Engineer: The target is an HPt domain-containing protein from Alphaproteobacteria: MSTGPGSGGGAVDFDHLETYCAGDMQVVTDVLVVFREQAQAWAERLADPGEGGPSEGWRDLAHTIKGAARGIGALALGEAADRAEHGAPSDLAAVRAELDAAVAEVEGYLTRIGGG

The starting binder is a nanobody, numbered sequentially along its chain: QVQLVESGGGSVQAGGSLRLSCAASGKTFSIMVMGWFRQAPGKEREGVAALLTVLGLTYYADSVKGRFTVSLDNAKNTVYLQMNSLKPEDTALYYCAARSGISRYRLNPEKYDYWGQGTQVTVSA

Folding the sequences together gives this model.
């Protein structure tokens, strides 16, 4: 059941990120703040994928989102982004949905570890 | 406690390509940003490209955007700078640099903690 706030539990594997950062919670926080900032820009671009259709920018955007998602352990977002990179503009709706879920989990996590 | 060693420099004619490598050793898990910098004779060191290791996000100086690509091979702890369409103006000593924290100023050399010794790139007309 994936309804309601936080129902996307597991959208981000924070243990993955904490391990990668060797338990340095300031670095974990810094990475997630950068991700949140970039996600705002990505969401705007996903709403306006550019002129000229699928040959412009949006595949590169999907590629970028895929890498960042895998970096923080957002596996579903990474899979959606991978599908879009190799697919069609209609696949971007799934990327946006997974991006929103990942951002919500990141925001919740930052609040839980210190109101970040 | 991070050591960086550059390689891949050399001489090439304008329009050519080179790939620089930067092998990192030591506490490499602490590296959050890798950057490439260059310094031509008589000029200040300038940022060329940077990569945030966890997120894979890349940043480029306007002068190299579209021609240079930075990438990371995590298995080898090695960052690369692919330099295509080289111009005489790209002639410089190229440095690899790294830092453990994240800063919004990714191409500012003053923000980097670890530096390699540099590898020379010479582009002839």
């Amino acid at each position: 059941m994936s309804t309601g706030p936080g129902s996307g539990g597991g959208a981000v594997d924070f243990d993955h990120l904490e391990t990668y950062c060797a338990g340095d919670m300031q670095v974990v926080t810094d990475v997630l703040v950068v991700f949140r900032e970039q996600a705002q820009a990505w969401a705007e671009r996903l709403a306006d994928p550019g002129e000229g259709g699928p040959s412009e920018g949006w595949r590169d955007l999907a590629h970028t989102i895929k890498g960042a998602a895998r970096g923080i352990g957002a596996l579903a977002l990474g899979e959606a982004a991978d599908r879009a990179e190799h697919g069609a503009p209609s696949d971007l709706a799934a990327v946006r949905a997974e991006l929103d879920a990942a951002v919500a989990e990141v925001e919740g996590y930052l609040t839980r570890i210190g109101g970040g | 406690q991070v050591q960086l060693v550059e390689s891949g420099g050399g001489s090439v004619q304008a329009g050519g390509s080179l790939r620089l490598s930067c092998a990192a050793s030591g506490k490499t898990f602490s590296i959050m940003v890798m950057g490439w910098f260059r310094q031509a004779p008589g000029k200040e060191r300038e940022g060329v490209a940077a990569l945030l290791t966890v997120l894979g996000l890349t940043y480029y100086a306007d002068s190299v955007k579209g021609r240079f690509t930075v990438s990371l091979d995590n298995a080898k702890n090695t960052v690369y700078l692919q330099m295509n369409s080289l111009k005489p103006e790209d002639t410089a000593l190229y440095y690899c640099a790294a830092r453990s924290g994240i800063s919004r100023y990714r191409l500012n050399p003053e923000k980097y903690d670890y530096w390699g010794q540099g590898t020379q790139v010479t582009v002839s007309a």

Analyst: All structures, and all judgments of whether binding rises, falls or holds, are computed rather than measured.

Engineer: Is the Leu55→Phe variant predicted to bind less well than the parent sequence, our starting nanobody?

Analyst: Yes, far less well. Leu55, in CDR2, nestles among the target's helical Val31, Val34, Phe35 and Ala68, and forms a backbone-to-backbone hydrogen bond with Ala68. With phenylalanine, no reliable binding arrangement emerges. The ring may be too bulky for this hydrophobic site.

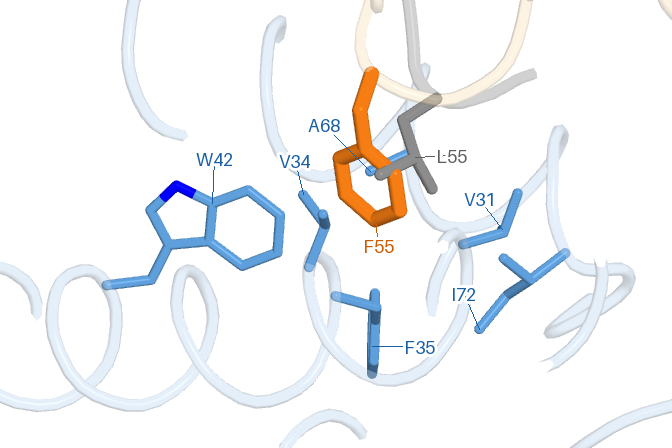
Leu55→Phe near the target's Val31, Val34, Phe35 and Ala68, with the old side chain gray, the new one orange and target residues blue. Here and below, any dashes link polar atoms that lie close in one sampled model; the text counts only contacts that most of the models share.

Engineer: Evaluate Leu55→Ile: better binder, worse binder, or equivalent?

Analyst: A worse binder, by prediction, and its placement on the target is uncertain. Isoleucine matches leucine in size and hydrophobicity but branches closer to the backbone, so shape probably matters here too.

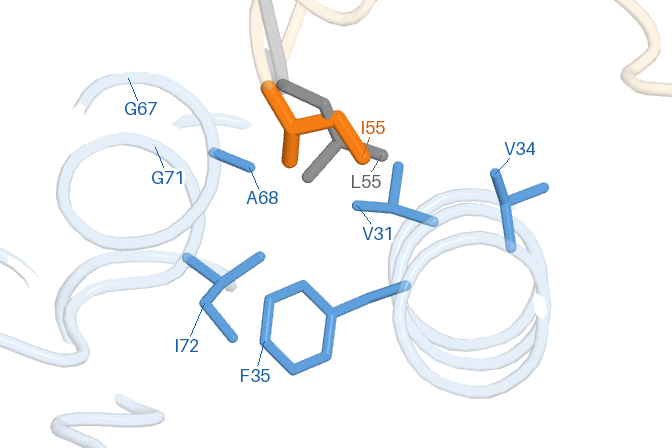
Leu55→Ile beside the target's Val31, Val34, Phe35 and Ala68.

Engineer: How does Leu55→Glu alter the interaction?

Analyst: The modelled interaction is greatly diminished, with no dependable structure to inspect. Burying a carboxylate among leucine's nonpolar neighbours would likely cost hydration and offer little in return.

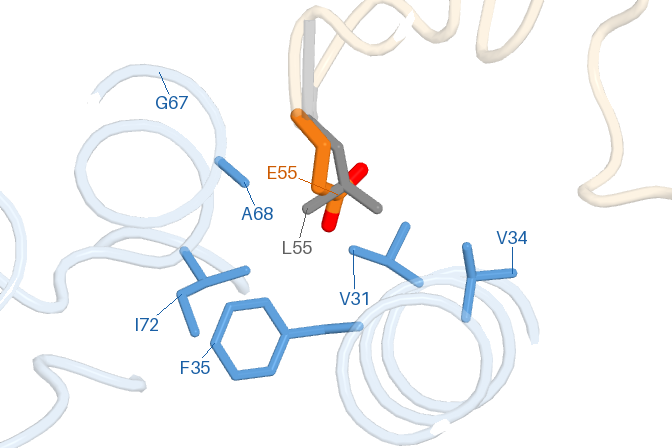
Leu55→Glu laid onto the earlier design's pose, near the target's Val31, Val34, Phe35 and Ala68.

Engineer: How does Val54→Trp stack up against the parent sequence?

Analyst: Far behind in predicted binding. Val54, also in CDR2, fits against the target's Tyr20, Val31 and Gly71. The tryptophan variant finds no convincing fit, perhaps because a space that suits valine cannot hold an indole.

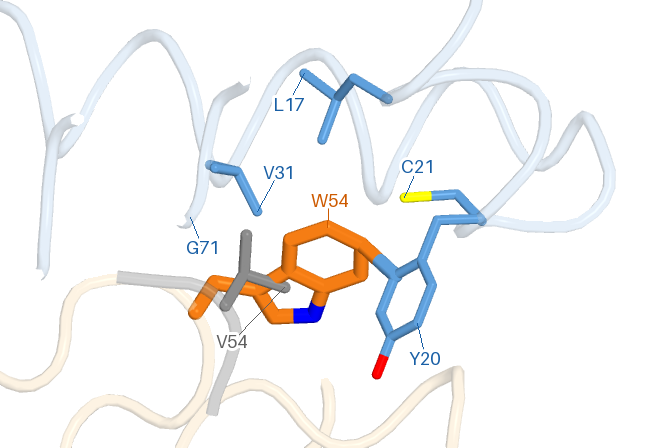
Val54→Trp among the target's Tyr20, Val31 and Gly71.

Engineer: Is Leu52→Ile expected to bind less well than the parent sequence?

Analyst: No, it is expected to bind better. Leu52 in CDR2 only grazes the target's Val34, whereas isoleucine rests against it. The binder's Met32 also gains the target's Tyr20 and Cys21, while its Phe29 leaves Ala22 and its Leu55 leaves Phe35. The new branching may seat the loops more snugly overall. This variant becomes the parent sequence.

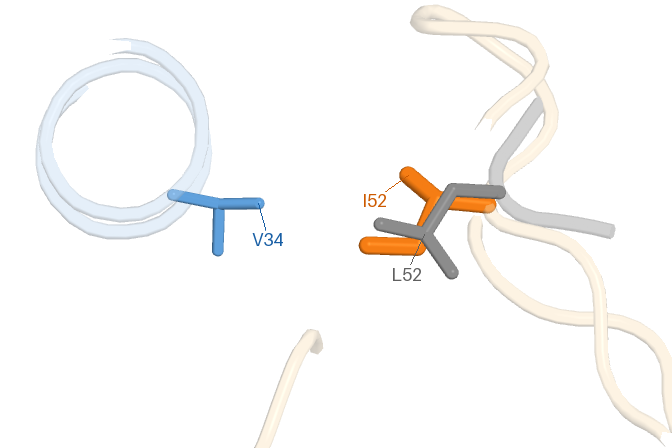
Leu52→Ile next to the target's Val34.

Engineer: Is Gly101→Ser better, worse or equivalent?

Analyst: About equivalent in the predictions. Neither residue at this CDR3 position keeps a lasting hold on the target, and the binder's Met32 loses touch with the target's Cys21 at no evident cost. Glycine stays.

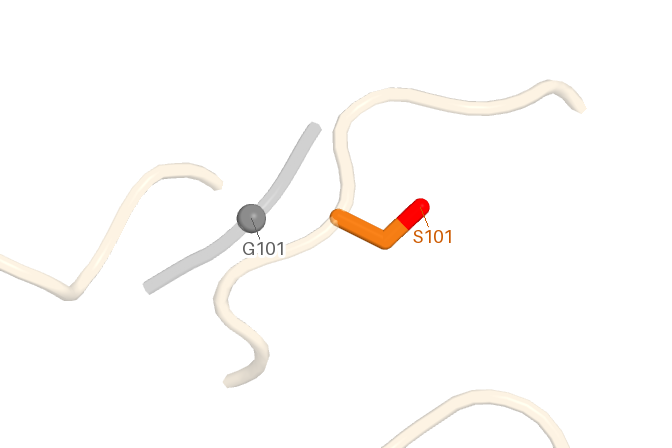
Gly101→Ser, with no target residue close enough to be drawn.

Engineer: What does Ile102→Val do to the interaction?

Analyst: It is predicted to enhance it. In the parent sequence, this CDR3 isoleucine lies against the target's Val31. Valine keeps that contact and adds the neighbouring Asp30, so trimming a carbon may let the loop settle closer to the helix. Val102 joins Ile52 in the parent sequence.

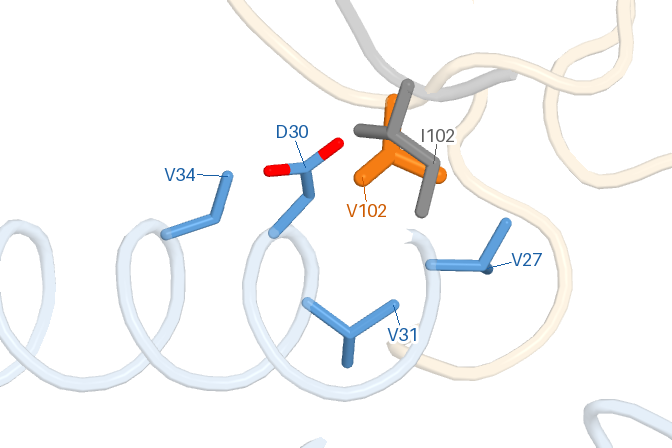
Ile102→Val facing the target's Val27, Asp30, Val31 and Val34.

Engineer: Where does Val102→Trp stand against that parent sequence?

Analyst: Far behind it on computed binding. Tryptophan touches the target's Asp30 and Val34 and makes a backbone hydrogen bond to Asp30, but gives up Val31. The binder's Met32 shifts from the target's Tyr20 toward Asp30 and Val31, and a hydrogen bond from the binder's Thr53 to Tyr20 disappears. The large ring seems to disturb the surrounding fit.

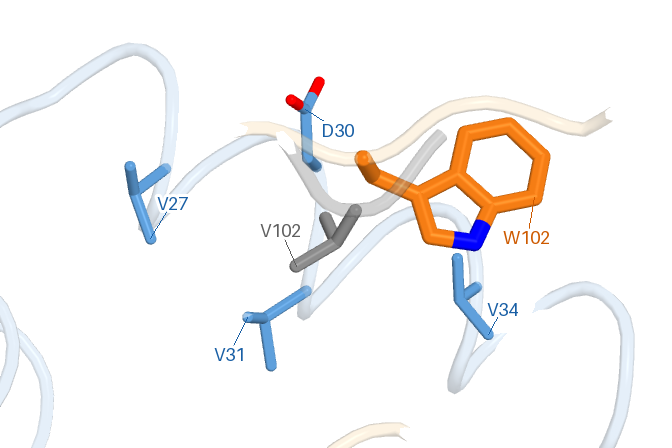
Val102→Trp alongside the target's Asp30, Val31 and Val34.

Engineer: Does Val54→Ser bind less well than the parent sequence?

Analyst: Yes, much less well, according to the prediction. Serine still meets the target's Tyr20 but loses Val31 and Gly71, and the binder's Met32 slips off Tyr20. A small polar side chain probably leaves this hydrophobic space underfilled.

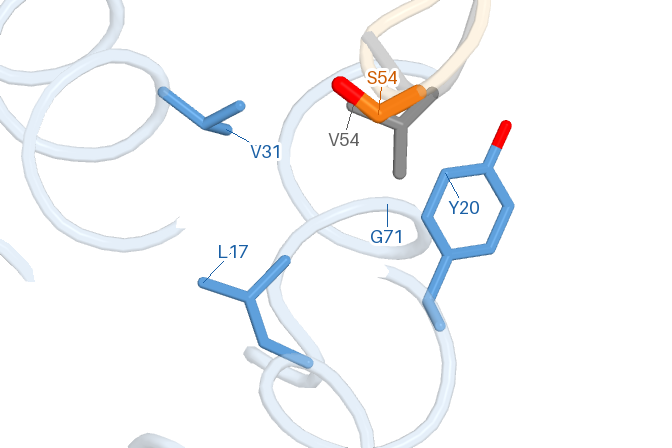
Val54→Ser near the target's Tyr20, Val31 and Gly71.

Engineer: And Val54→Leu: better, worse or equivalent?

Analyst: A worse binder in the model. Leucine retains the target's Tyr20 and Gly71 but misses Val31, and the binder's Thr53 no longer bonds to Tyr20. Together with tryptophan and serine, this suggests that the site needs valine's compact shape as well as its hydrophobicity.

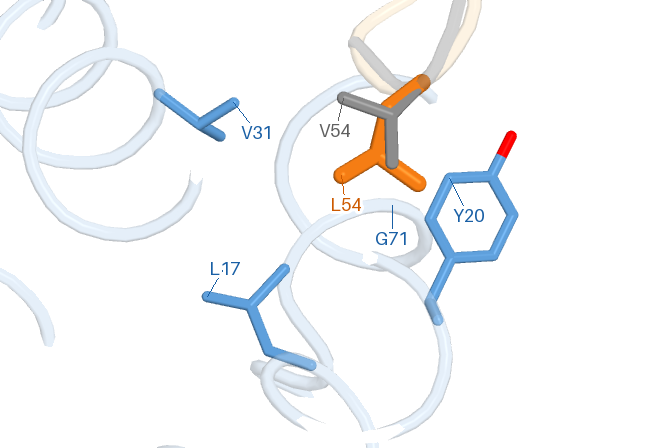
Val54→Leu with the target's Leu17, Tyr20, Val31 and Gly71.

Engineer: How does Leu55→Tyr change the interaction?

Analyst: The predicted interaction is sharply diminished. Leucine here sits against the target's Val31, Val34 and Ala68, while the tyrosine variant has no trustworthy placement. Like phenylalanine, it probably brings too much bulk, with a hydroxyl to accommodate besides.

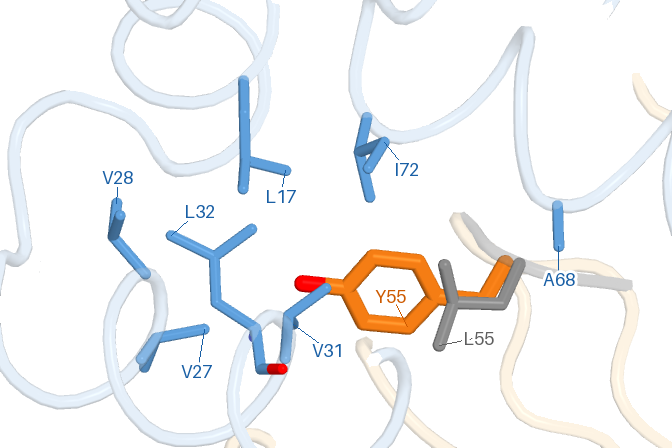
Leu55→Tyr laid onto the earlier design's pose, near the target's Val31, Ala68 and Ile72.

Engineer: How does Ser100→Arg compare with the parent sequence?

Analyst: It comes out ahead on predicted binding. Ser100 in CDR3 just brushes the target's Val27. Arginine lies against Val27 and reaches Asp24, in a target loop, to form a salt bridge. Its long stem and positive tip appear well matched to a hydrophobic residue beside an acid. Arg100 is carried forward with Ile52 and Val102.

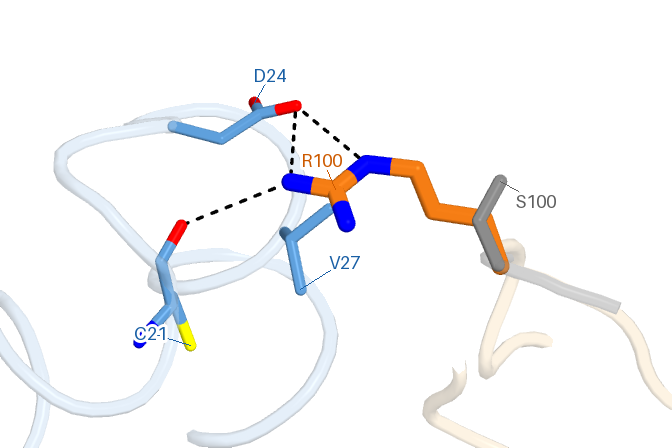
Ser100→Arg by the target's Cys21, Asp24 and Val27.

Engineer: Does Val102→Arg bind less well than this parent sequence?

Analyst: Yes, it is predicted to bind far less well. Arginine forms a salt bridge with the target's Asp30 and touches Val33 and Val34, but abandons Val31. The binder's Met32 trades the target's Tyr20, Cys21 and Val27 for Asp30, Val31 and Val34. As with tryptophan, a large residue seems to displace the neighbouring packing, and the charge pair does not compensate.

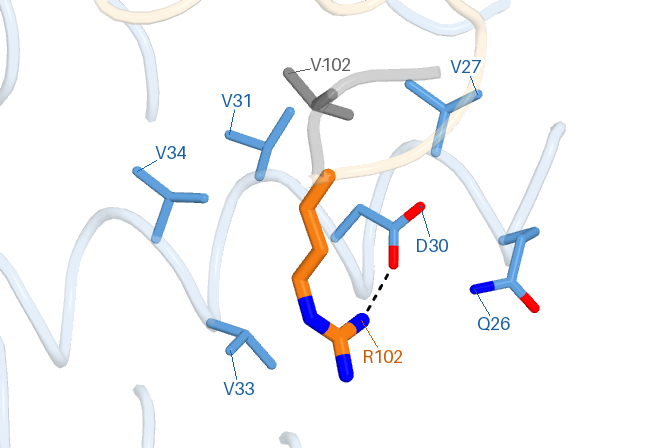
Val102→Arg near the target's Asp30, Val31, Val33 and Val34.

Engineer: Evaluate Tyr59→Val: better, worse or equivalent?

Analyst: Worse, by the computation. Tyr59 in CDR2 has only a glancing contact with the target's Val34, and valine has no persistent one. So small a loss hardly explains the result, though the ring might help support its own loop.

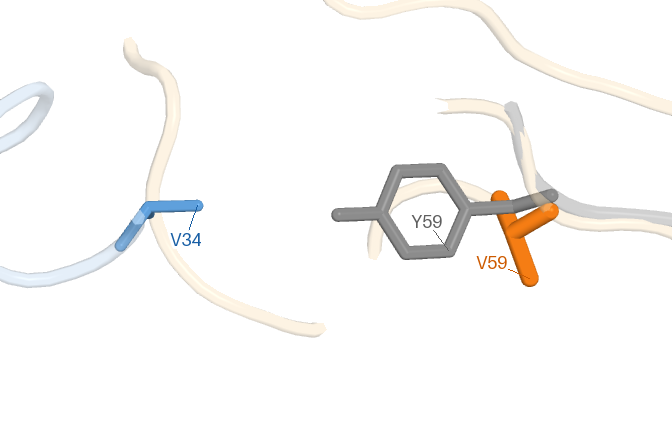
Tyr59→Val and the target's Val34.

Engineer: How does Met32→Leu affect the interaction?

Analyst: It is expected to weaken it greatly. Met32 in CDR1 spans the target's Tyr20, Cys21 and Val27, and leucine keeps only Val27. The binder's Thr53 also loses its hydrogen bond to Tyr20, and its Arg100 packs less closely against Asp24. Methionine's flexible, unbranched chain likely reaches where leucine cannot.

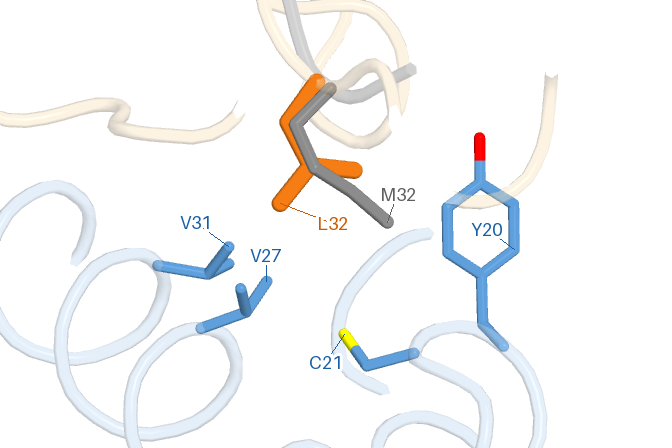
Met32→Leu among the target's Tyr20, Cys21, Val27 and Val31.

Engineer: How does Phe29→Ser stack up against the parent sequence?

Analyst: Roughly level in predicted binding. Phe29 in CDR1 merely skims the target's Tyr20, and serine makes no regular contact, so the ring apparently contributes little. The parent sequence keeps phenylalanine.

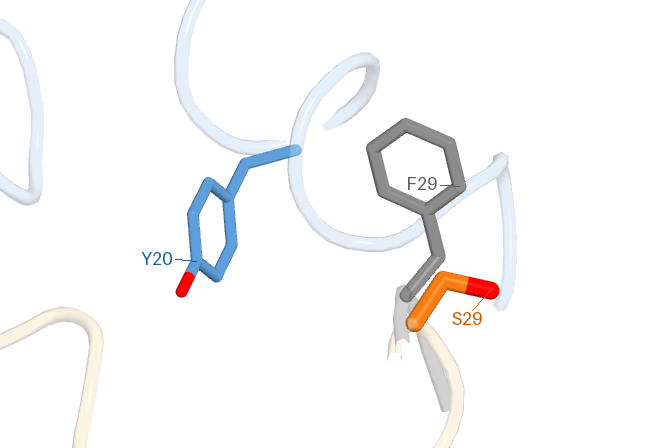
Phe29→Ser near the target's Tyr20.

Engineer: Which design is best overall?

Analyst: The one carrying Leu52→Ile + Ile102→Val + Ser100→Arg. It has a confidently modelled interface and is predicted to bind far better than the starting nanobody: QVQLVESGGGSVQAGGSLRLSCAASGKTFSIMVMGWFRQAPGKEREGVAALITVLGLTYYADSVKGRFTVSLDNAKNTVYLQMNSLKPEDTALYYCAARRGVSRYRLNPEKYDYWGQGTQVTVSA

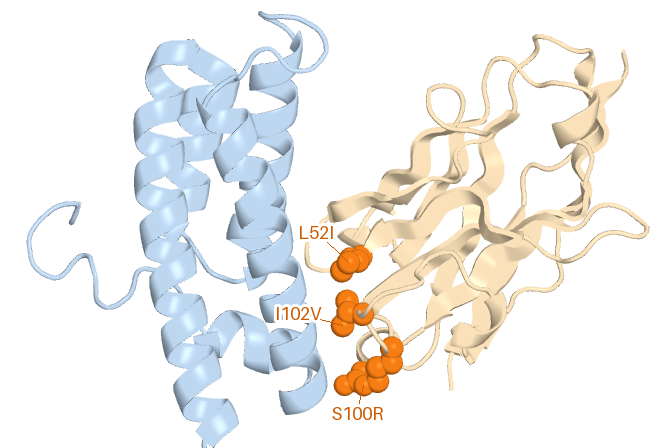
The whole final complex, with the target pale blue, the binder pale orange and side chains that differ from the start as orange spheres.

Engineer: What does this target want from a binder?

Analyst: The predictions favor closely fitted, nonaromatic hydrophobic side chains on the helical surface around the target's Val31. In the binder's CDR2, that means Val54 against Tyr20, Val31 and Gly71, Leu55 against Val31, Val34 and Ala68 with its backbone hydrogen bond, and Ile52 beside Val34. They also favor the binder's flexible Met32 across Tyr20, Cys21 and Val27, its small Val102 at Asp30 and Val31, and its long, positive Arg100 paired with Asp24.

The binder's Thr53 bonds to the target's Tyr20 and its Leu57 rests on Gln38 and Trp42, though neither is tested by a replacement. Binder Tyr59 seems worth keeping, while positions 29 and 101 tolerate serine.

The predictions argue against bulky rings at binder positions 54, 55 and 102, serine at 54, and charged residues at 55 or 102. Even conservative replacements are disfavored at 32, 54 and 55, and a new salt bridge or hydrogen bond appears to be a poor trade when it disrupts the packing around the target's Tyr20 and Val31.